Client: The target is a DUF4440 domain-containing protein.

Target sequence: MTDRDAVVAAQQRFDDAELRDDRAALDDLIDADFLSIGPKGFVLDKAQWIARHDHFRYHELDVDEMDVRLYPSAAIVRCVQRNHADSSGHDVRIATRVSQTWVQRDGAWRIAGIQFSPLADA

Starting minibinder sequence: MSSKELTYEELLAALDAEEPSFIEFVGWAMLGADPSQIKTEEEREAFKRAARRFIREYEALEEQ

Predicted complex (target, then binder):
């Protein structure tokens, strides 16, 4: 398996774990130093990112336009995400352009960052 | 389709009223933010400003 194939597989496993609220998989895939940046600049750490699933549920999480850039011990995966989710009786469909930073530690790929920007014409 | 169709004015009113379920929804689902970490009045106003801007962007996206 090439490094590119390994990163793509890790990204797909992360997206599936997000869709299914698979917290054991998320704990394995997310780096201890992980931070997310929301579309208006708010930040969550690893524990908060995983716990956000207590507060909403994905119905759909569609990924398109995946672009993978490899570096010696890192990768940046950019894509377009279109989701359908609900929280506390409220329903949302959002499209974003997403940048995800993966790092390789001891032969394992882990996500260390994710940043969202809203799409104007989603 | 969803039974949760609110007008732009209704979304802003819910935000201004600080309805707890709507604050949770906006924070976690729209902004990627943990509302329980908002401690000061200044932080609360910044959160509401960010939410208002995002809601306006969301409306604009739906019009396309």
């Amino acid at each position: 398996m090439t490094d590119r194939d390994a990163v793509v597989a890790a990204q797909q496993r992360f997206d599936d774990a997000e869709l299914r609220d698979d917290r054991a998989a998320l704990d394995d895939l997310i780096d201890a130093d992980f931070l997310s940046i929301g579309p208006k600049g708010f930040v969550l750490d690893k524990a908060q990112w995983i716990a956000r699933h207590d507060h909403f549920r994905y119905h759909e999480l569609d990924v398109d336009e995946m672009d993978v850039r490899l570096y010696p011990s890192a990768a940046i995966v950019r894509c377009v995400q279109r989701n359908h989710a609900d929280s506390s009786g409220h329903d949302v469909r959002i499209a974003t352009r997403v940048s995800q930073t993966w790092v390789q530690r001891d032969g394992a790929w882990r996500i260390a960052g994710i940043q969202f920007s809203p799409l104007a014409d989603a | 389709m969803s039974s949760k169709e609110l007008t732009y004015e209704e979304l802003l009113a819910a935000l201004d009223a600080e309805e707890p379920s709507f604050i949770e929804f906006v924070g976690w689902a729209m902004l990627g933010a943990d509302p329980s970490q908002i401690k000061t009045e200044e932080e609360r106003e910044a959160f509401k400003r960010a939410a208002r801007r995002f809601i306006r962007e969301y409306e604009a996206l739906e019009e396309q």

Consultant: All structures and outcomes here are computed predictions, untested by experiment.

Client: The first step is Q64L, at the binder's tail, where glutamine has no steady target contact. What happens?

Consultant: It is predicted to impair binding. The variant cannot be placed confidently on the target, and the contacts do not explain why.

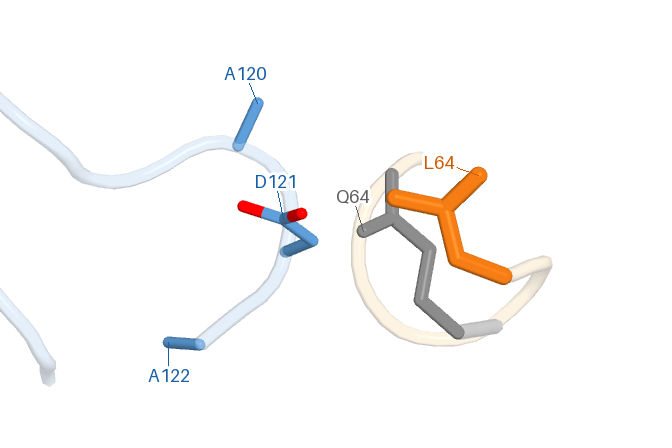
Q64L overlaid on the earlier pose near target A120, D121 and A122, with the old side chain gray, the new one orange and target residues blue. The close-ups each come from a single predicted structure, whose polar contacts are dashed; some don't hold up in repeat predictions, and the text doesn't count them.

Client: What about G32M? This loop glycine grazes target F42 and L44.

Consultant: The variant is a poorer predicted binder, with no reliable pose. The loop may need glycine's flexibility or small size.

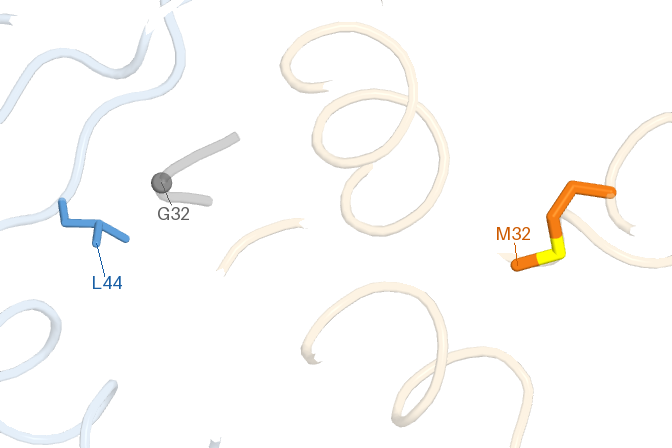
G32M overlaid on the earlier pose, beside target L44.

Client: Binder F25, in helix 2, rests against target S87, H90 and V92. How does F25I fare?

Consultant: It is expected to be a much weaker binder. No clear binding mode emerges, perhaps because branched isoleucine cannot reproduce the ring's flat packing surface.

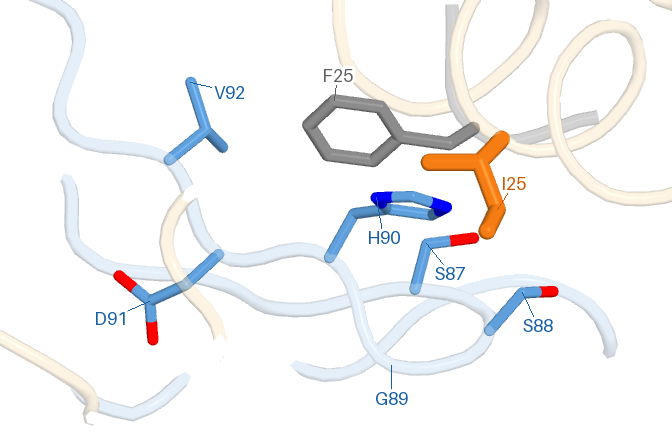
F25I overlaid on the earlier pose, near target S87, H90 and V92.

Client: And Q64Y, back at the tail glutamine that lacks a steady partner?

Consultant: This is predicted to destabilize the complex, leaving its arrangement uncertain. As with leucine, a more hydrophobic tail does not help, for no evident reason.

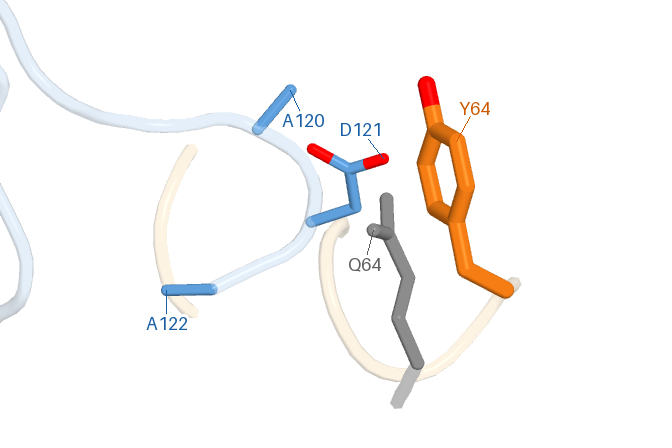
Q64Y overlaid on the earlier pose, near target A120, D121 and A122.

Client: G32W puts tryptophan at the glycine that skims target F42 and L44. The result?

Consultant: A far poorer predicted binder, without a dependable pose. Together with methionine, this suggests the loop tolerates bulk badly.

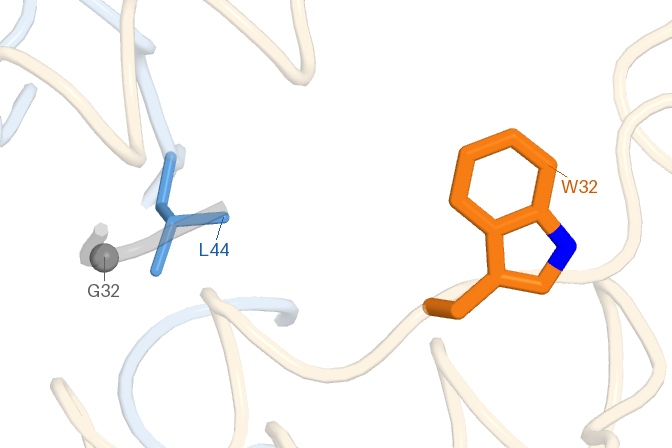
G32W overlaid on the earlier pose, beside target L44.

Client: F25W enlarges the ring lying against target S87, H90 and V92. What follows?

Consultant: It is predicted to impair binding severely. Placement becomes uncertain, so aromatic character alone seems insufficient; the indole may be too large.

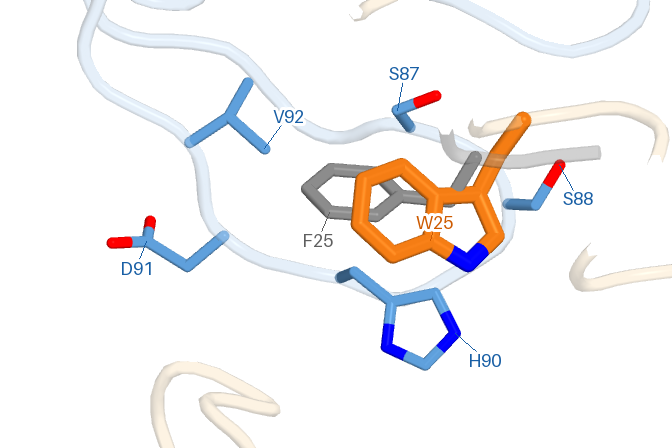
F25W with target S87, H90 and V92.

Client: What does Q37K do, where a loop glutamine lightly touches target Q48?

Consultant: It is predicted to destabilize the complex greatly, and no convincing pose remains. Added positive charge might matter, but so faint a contact explains little.

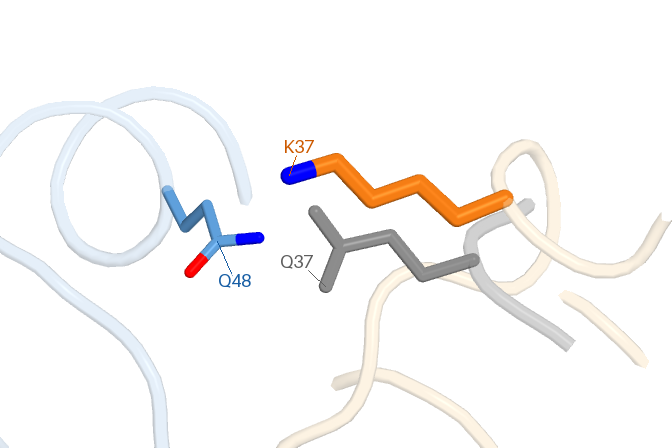
Q37K with target Q48.

Client: Binder A33 sits in that loop against target F42. How about A33V?

Consultant: The variant is expected to be a much weaker binder. It has no settled placement, possibly because valine's extra methyl groups crowd a close fit.

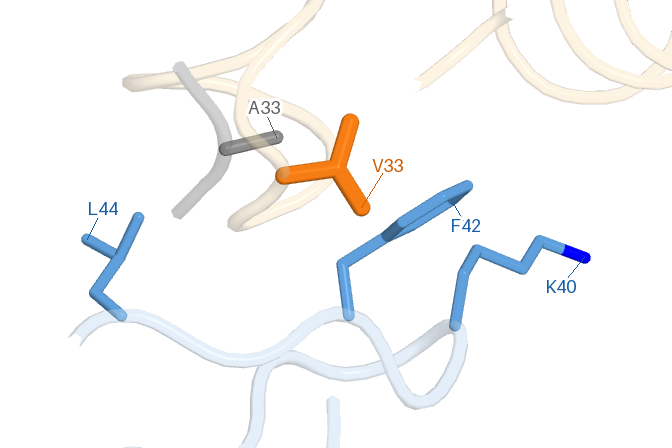
A33V with target K40, F42 and L44.

Client: L31M replaces a helix 2 leucine nestled against target K40 and F42. What is the outcome?

Consultant: It is a much poorer predicted binder, lacking a trustworthy pose. Both residues are hydrophobic, so leucine's branched shape probably matters.

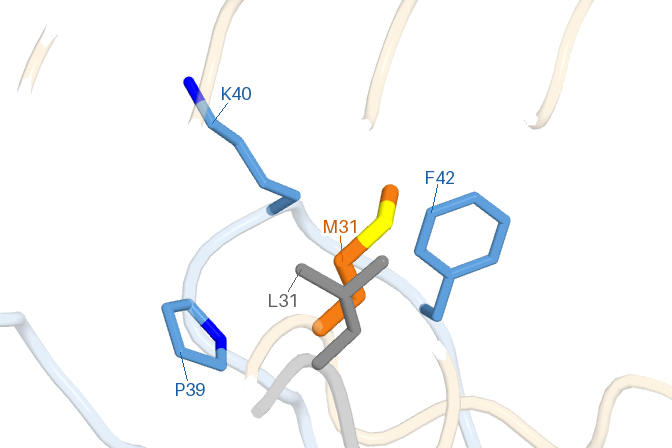
L31M with target P39, K40 and F42.

Client: And A29L, at a helix 2 alanine just brushing target S87, V92 and I94?

Consultant: That replacement is predicted to impair binding. The docking is unresolved; leucine may need more room than this face of the helix has.

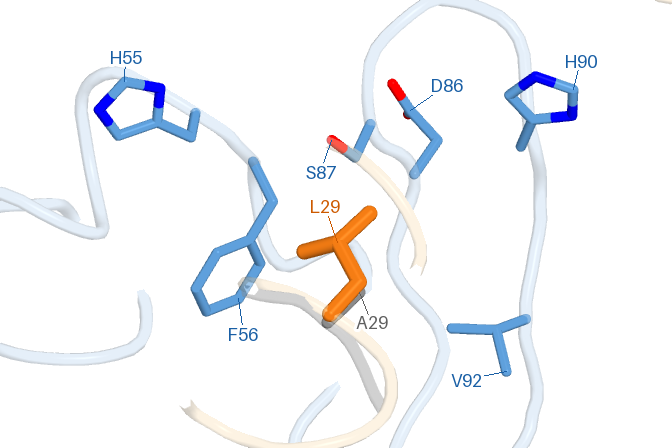
A29L overlaid on the earlier pose, near target F56, S87 and V92.

Client: Binder E57, in helix 3, forms a salt bridge with target K40. What does E57D do?

Consultant: It is expected to be a weaker binder, with no assured pose. Aspartate keeps the charge but may lack the reach. The starting sequence remains the working design.

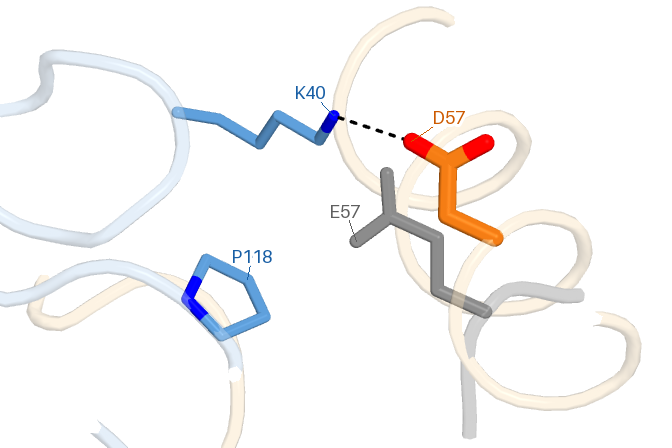
E57D with target K40 and P118.

Client: What about L11M, at a helix 1 leucine with no consistent target contact?

Consultant: It is predicted to improve binding and enters the working design. M11 only grazes target D91, while binder S21 gains a hydrogen bond to target H90. Binder E5 also settles against target D91, despite their like charges. The benefit may be indirect, through adjusted helix packing.

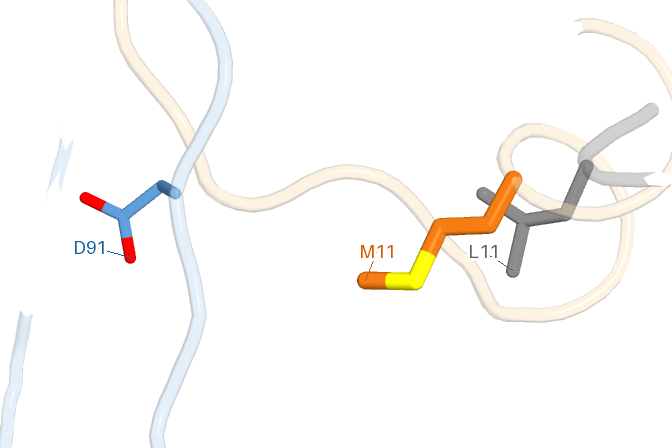
L11M with target D91.

Client: Binder F25 now contacts target F56, A85, D86, S87, H90, D91 and V92. How does F25Y fare?

Consultant: It is predicted to destabilize the complex severely. No reliable arrangement appears, suggesting this snug site cannot accommodate an added hydroxyl.

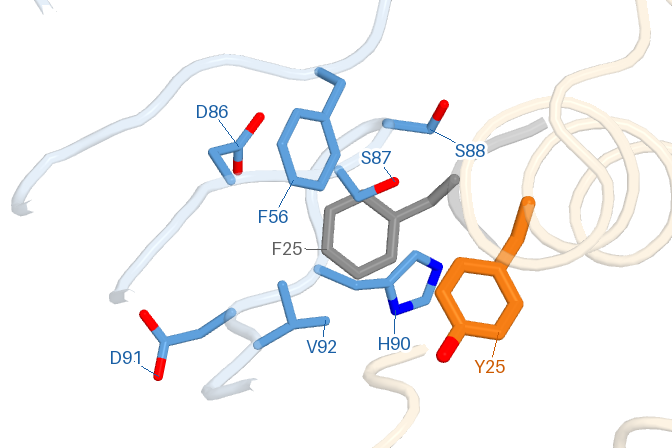
F25Y with target F56, D86, S87, H90 and V92.

Client: Binder F22, in helix 2, leans on target H90 and hydrogen-bonds to it through its backbone. And F22S?

Consultant: The result is a far poorer predicted binder that cannot be positioned with confidence. Serine could still make the backbone bond, so the ring's packing, against the target or within the binder, is the likelier loss.

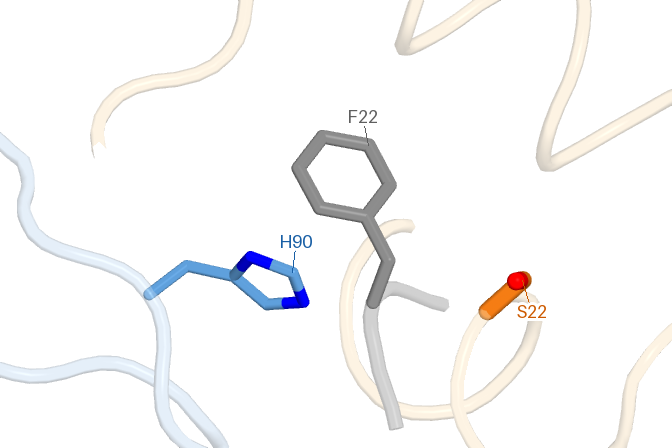
F22S with target H90.

Client: R53E reverses the charge of a helix 3 arginine that scarcely touches target K40. What happens?

Consultant: This step is predicted to stabilize the complex, and R53E joins L11M in the working design. E53 forms a salt bridge with target K40, probably turning repulsion into attraction. At target H90, binder L6 gains packing, while binder S21 and F22 lose their contacts.

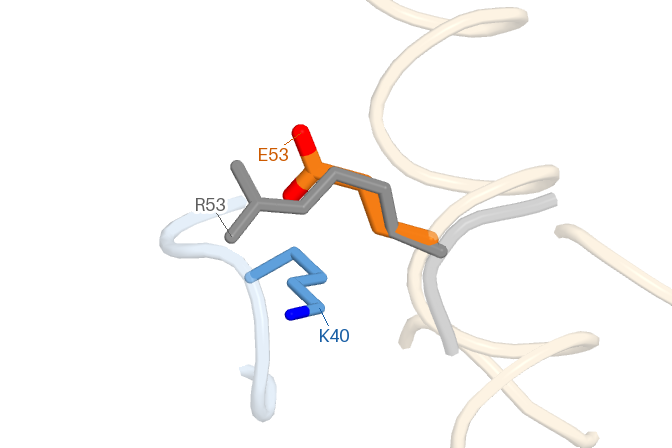
R53E with target K40.

Client: Binder S3, in the opening loop, hydrogen-bonds to target D86 and lies against it and D91. What about S3H?

Consultant: Predicted binding is essentially unchanged, so serine stays. Histidine merely brushes target D91, which suggests the lost hydrogen bond contributes little.

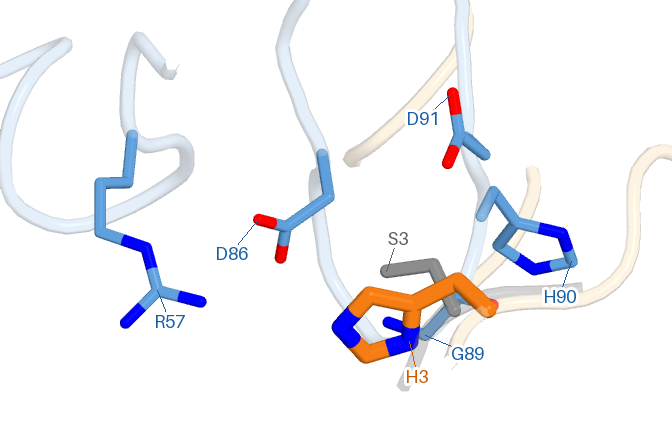
S3H with target D86, H90 and D91.

Client: Binder Y58, in helix 3, meets target V92 and I94 and hydrogen-bonds to the backbone of target R93. How does Y58Q do?

Consultant: It is expected to be a stronger binder and becomes the working design. Q58 still touches target I94 and bonds to the backbone of target A95. Binder M11 now packs against target V92, and binder S21 and F22 regain target H90. Hydrogen bonds from binder E24 to target H55 and binder D34 to target Q48 disappear. The slimmer side chain may let the binder seat differently.

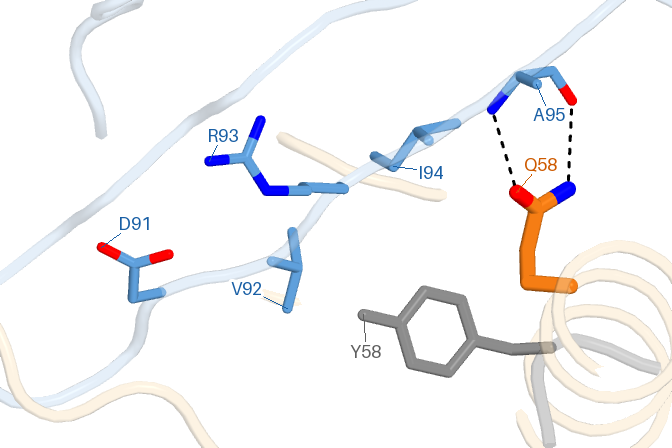
Y58Q with target V92, R93, I94 and A95.

Client: And F25Q, replacing the ring set among target F56, A85, D86, S87, H90 and V92?

Consultant: It is predicted to impair binding greatly, leaving no credible pose. Like the other replacements here, polar glutamine presumably cannot match phenylalanine's size and flat, nonpolar shape.

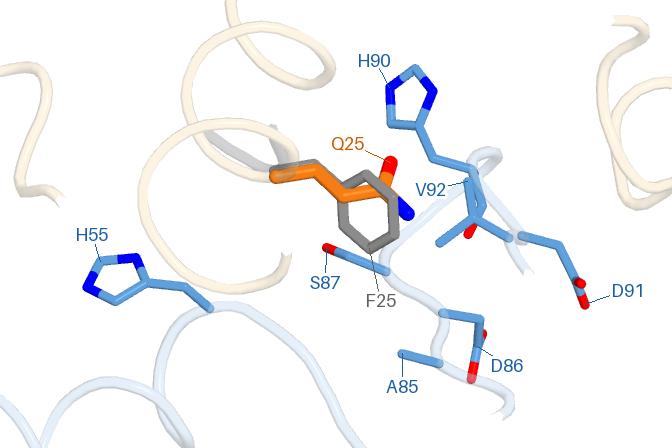
F25Q overlaid on the earlier pose, near target A85, S87, H90 and V92.

Client: What of L61I, at a helix 3 leucine resting on target L119 and A122?

Consultant: It is about as good a predicted binder, so leucine stays. I61 keeps target L119 while binder Q64 picks up target A122, perhaps compensating.

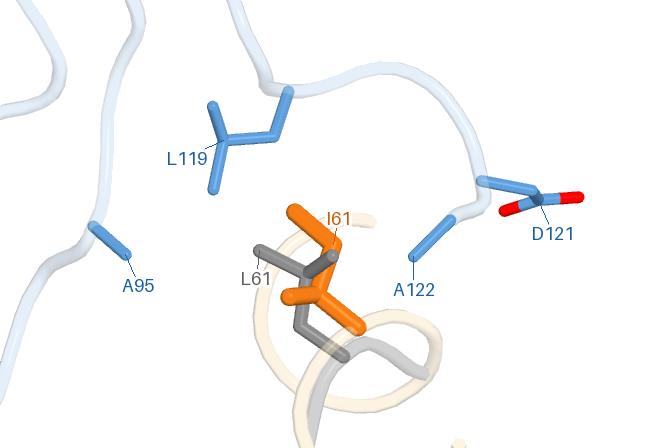
L61I with target L119 and A122.

Client: Which design comes out best overall?

Consultant: The one carrying L11M, R53E and Y58Q, which is expected to be a much stronger binder than the start.

Final sequence: MSSKELTYEEMLAALDAEEPSFIEFVGWAMLGADPSQIKTEEEREAFKRAAREFIREQEALEEQ

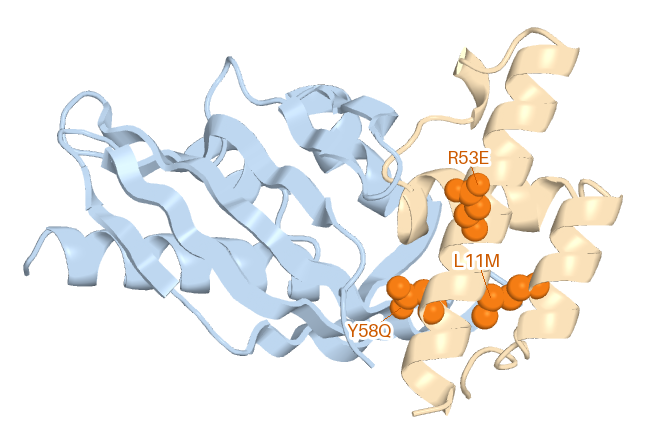
The final complex, with the target pale blue, the binder pale orange and the side chains changed by L11M, R53E and Y58Q as orange spheres.

Client: So what does this target want from a binder?

Consultant: The predictions favor closely fitted hydrophobic side chains on helix 2: phenylalanine at 25 against target F56, H90 and V92, phenylalanine at 22 beside target H90, and leucine at 31 against target K40 and F42. Binder W28 and F54 also pack broadly, though no step tests them.

On helix 3, they favor glutamates at 53 and 57 for target K40, and glutamine at 58 to reach the target's strand backbone. Leucine or isoleucine serves at 61, and helix 1 does better with methionine at 11.

They disfavor extra bulk at binder positions 29, 32 and 33, a shorter acid at 57, lysine at 37, and leucine or tyrosine at 64. Even conservative replacements at 25 and 31 are predicted to impair binding severely.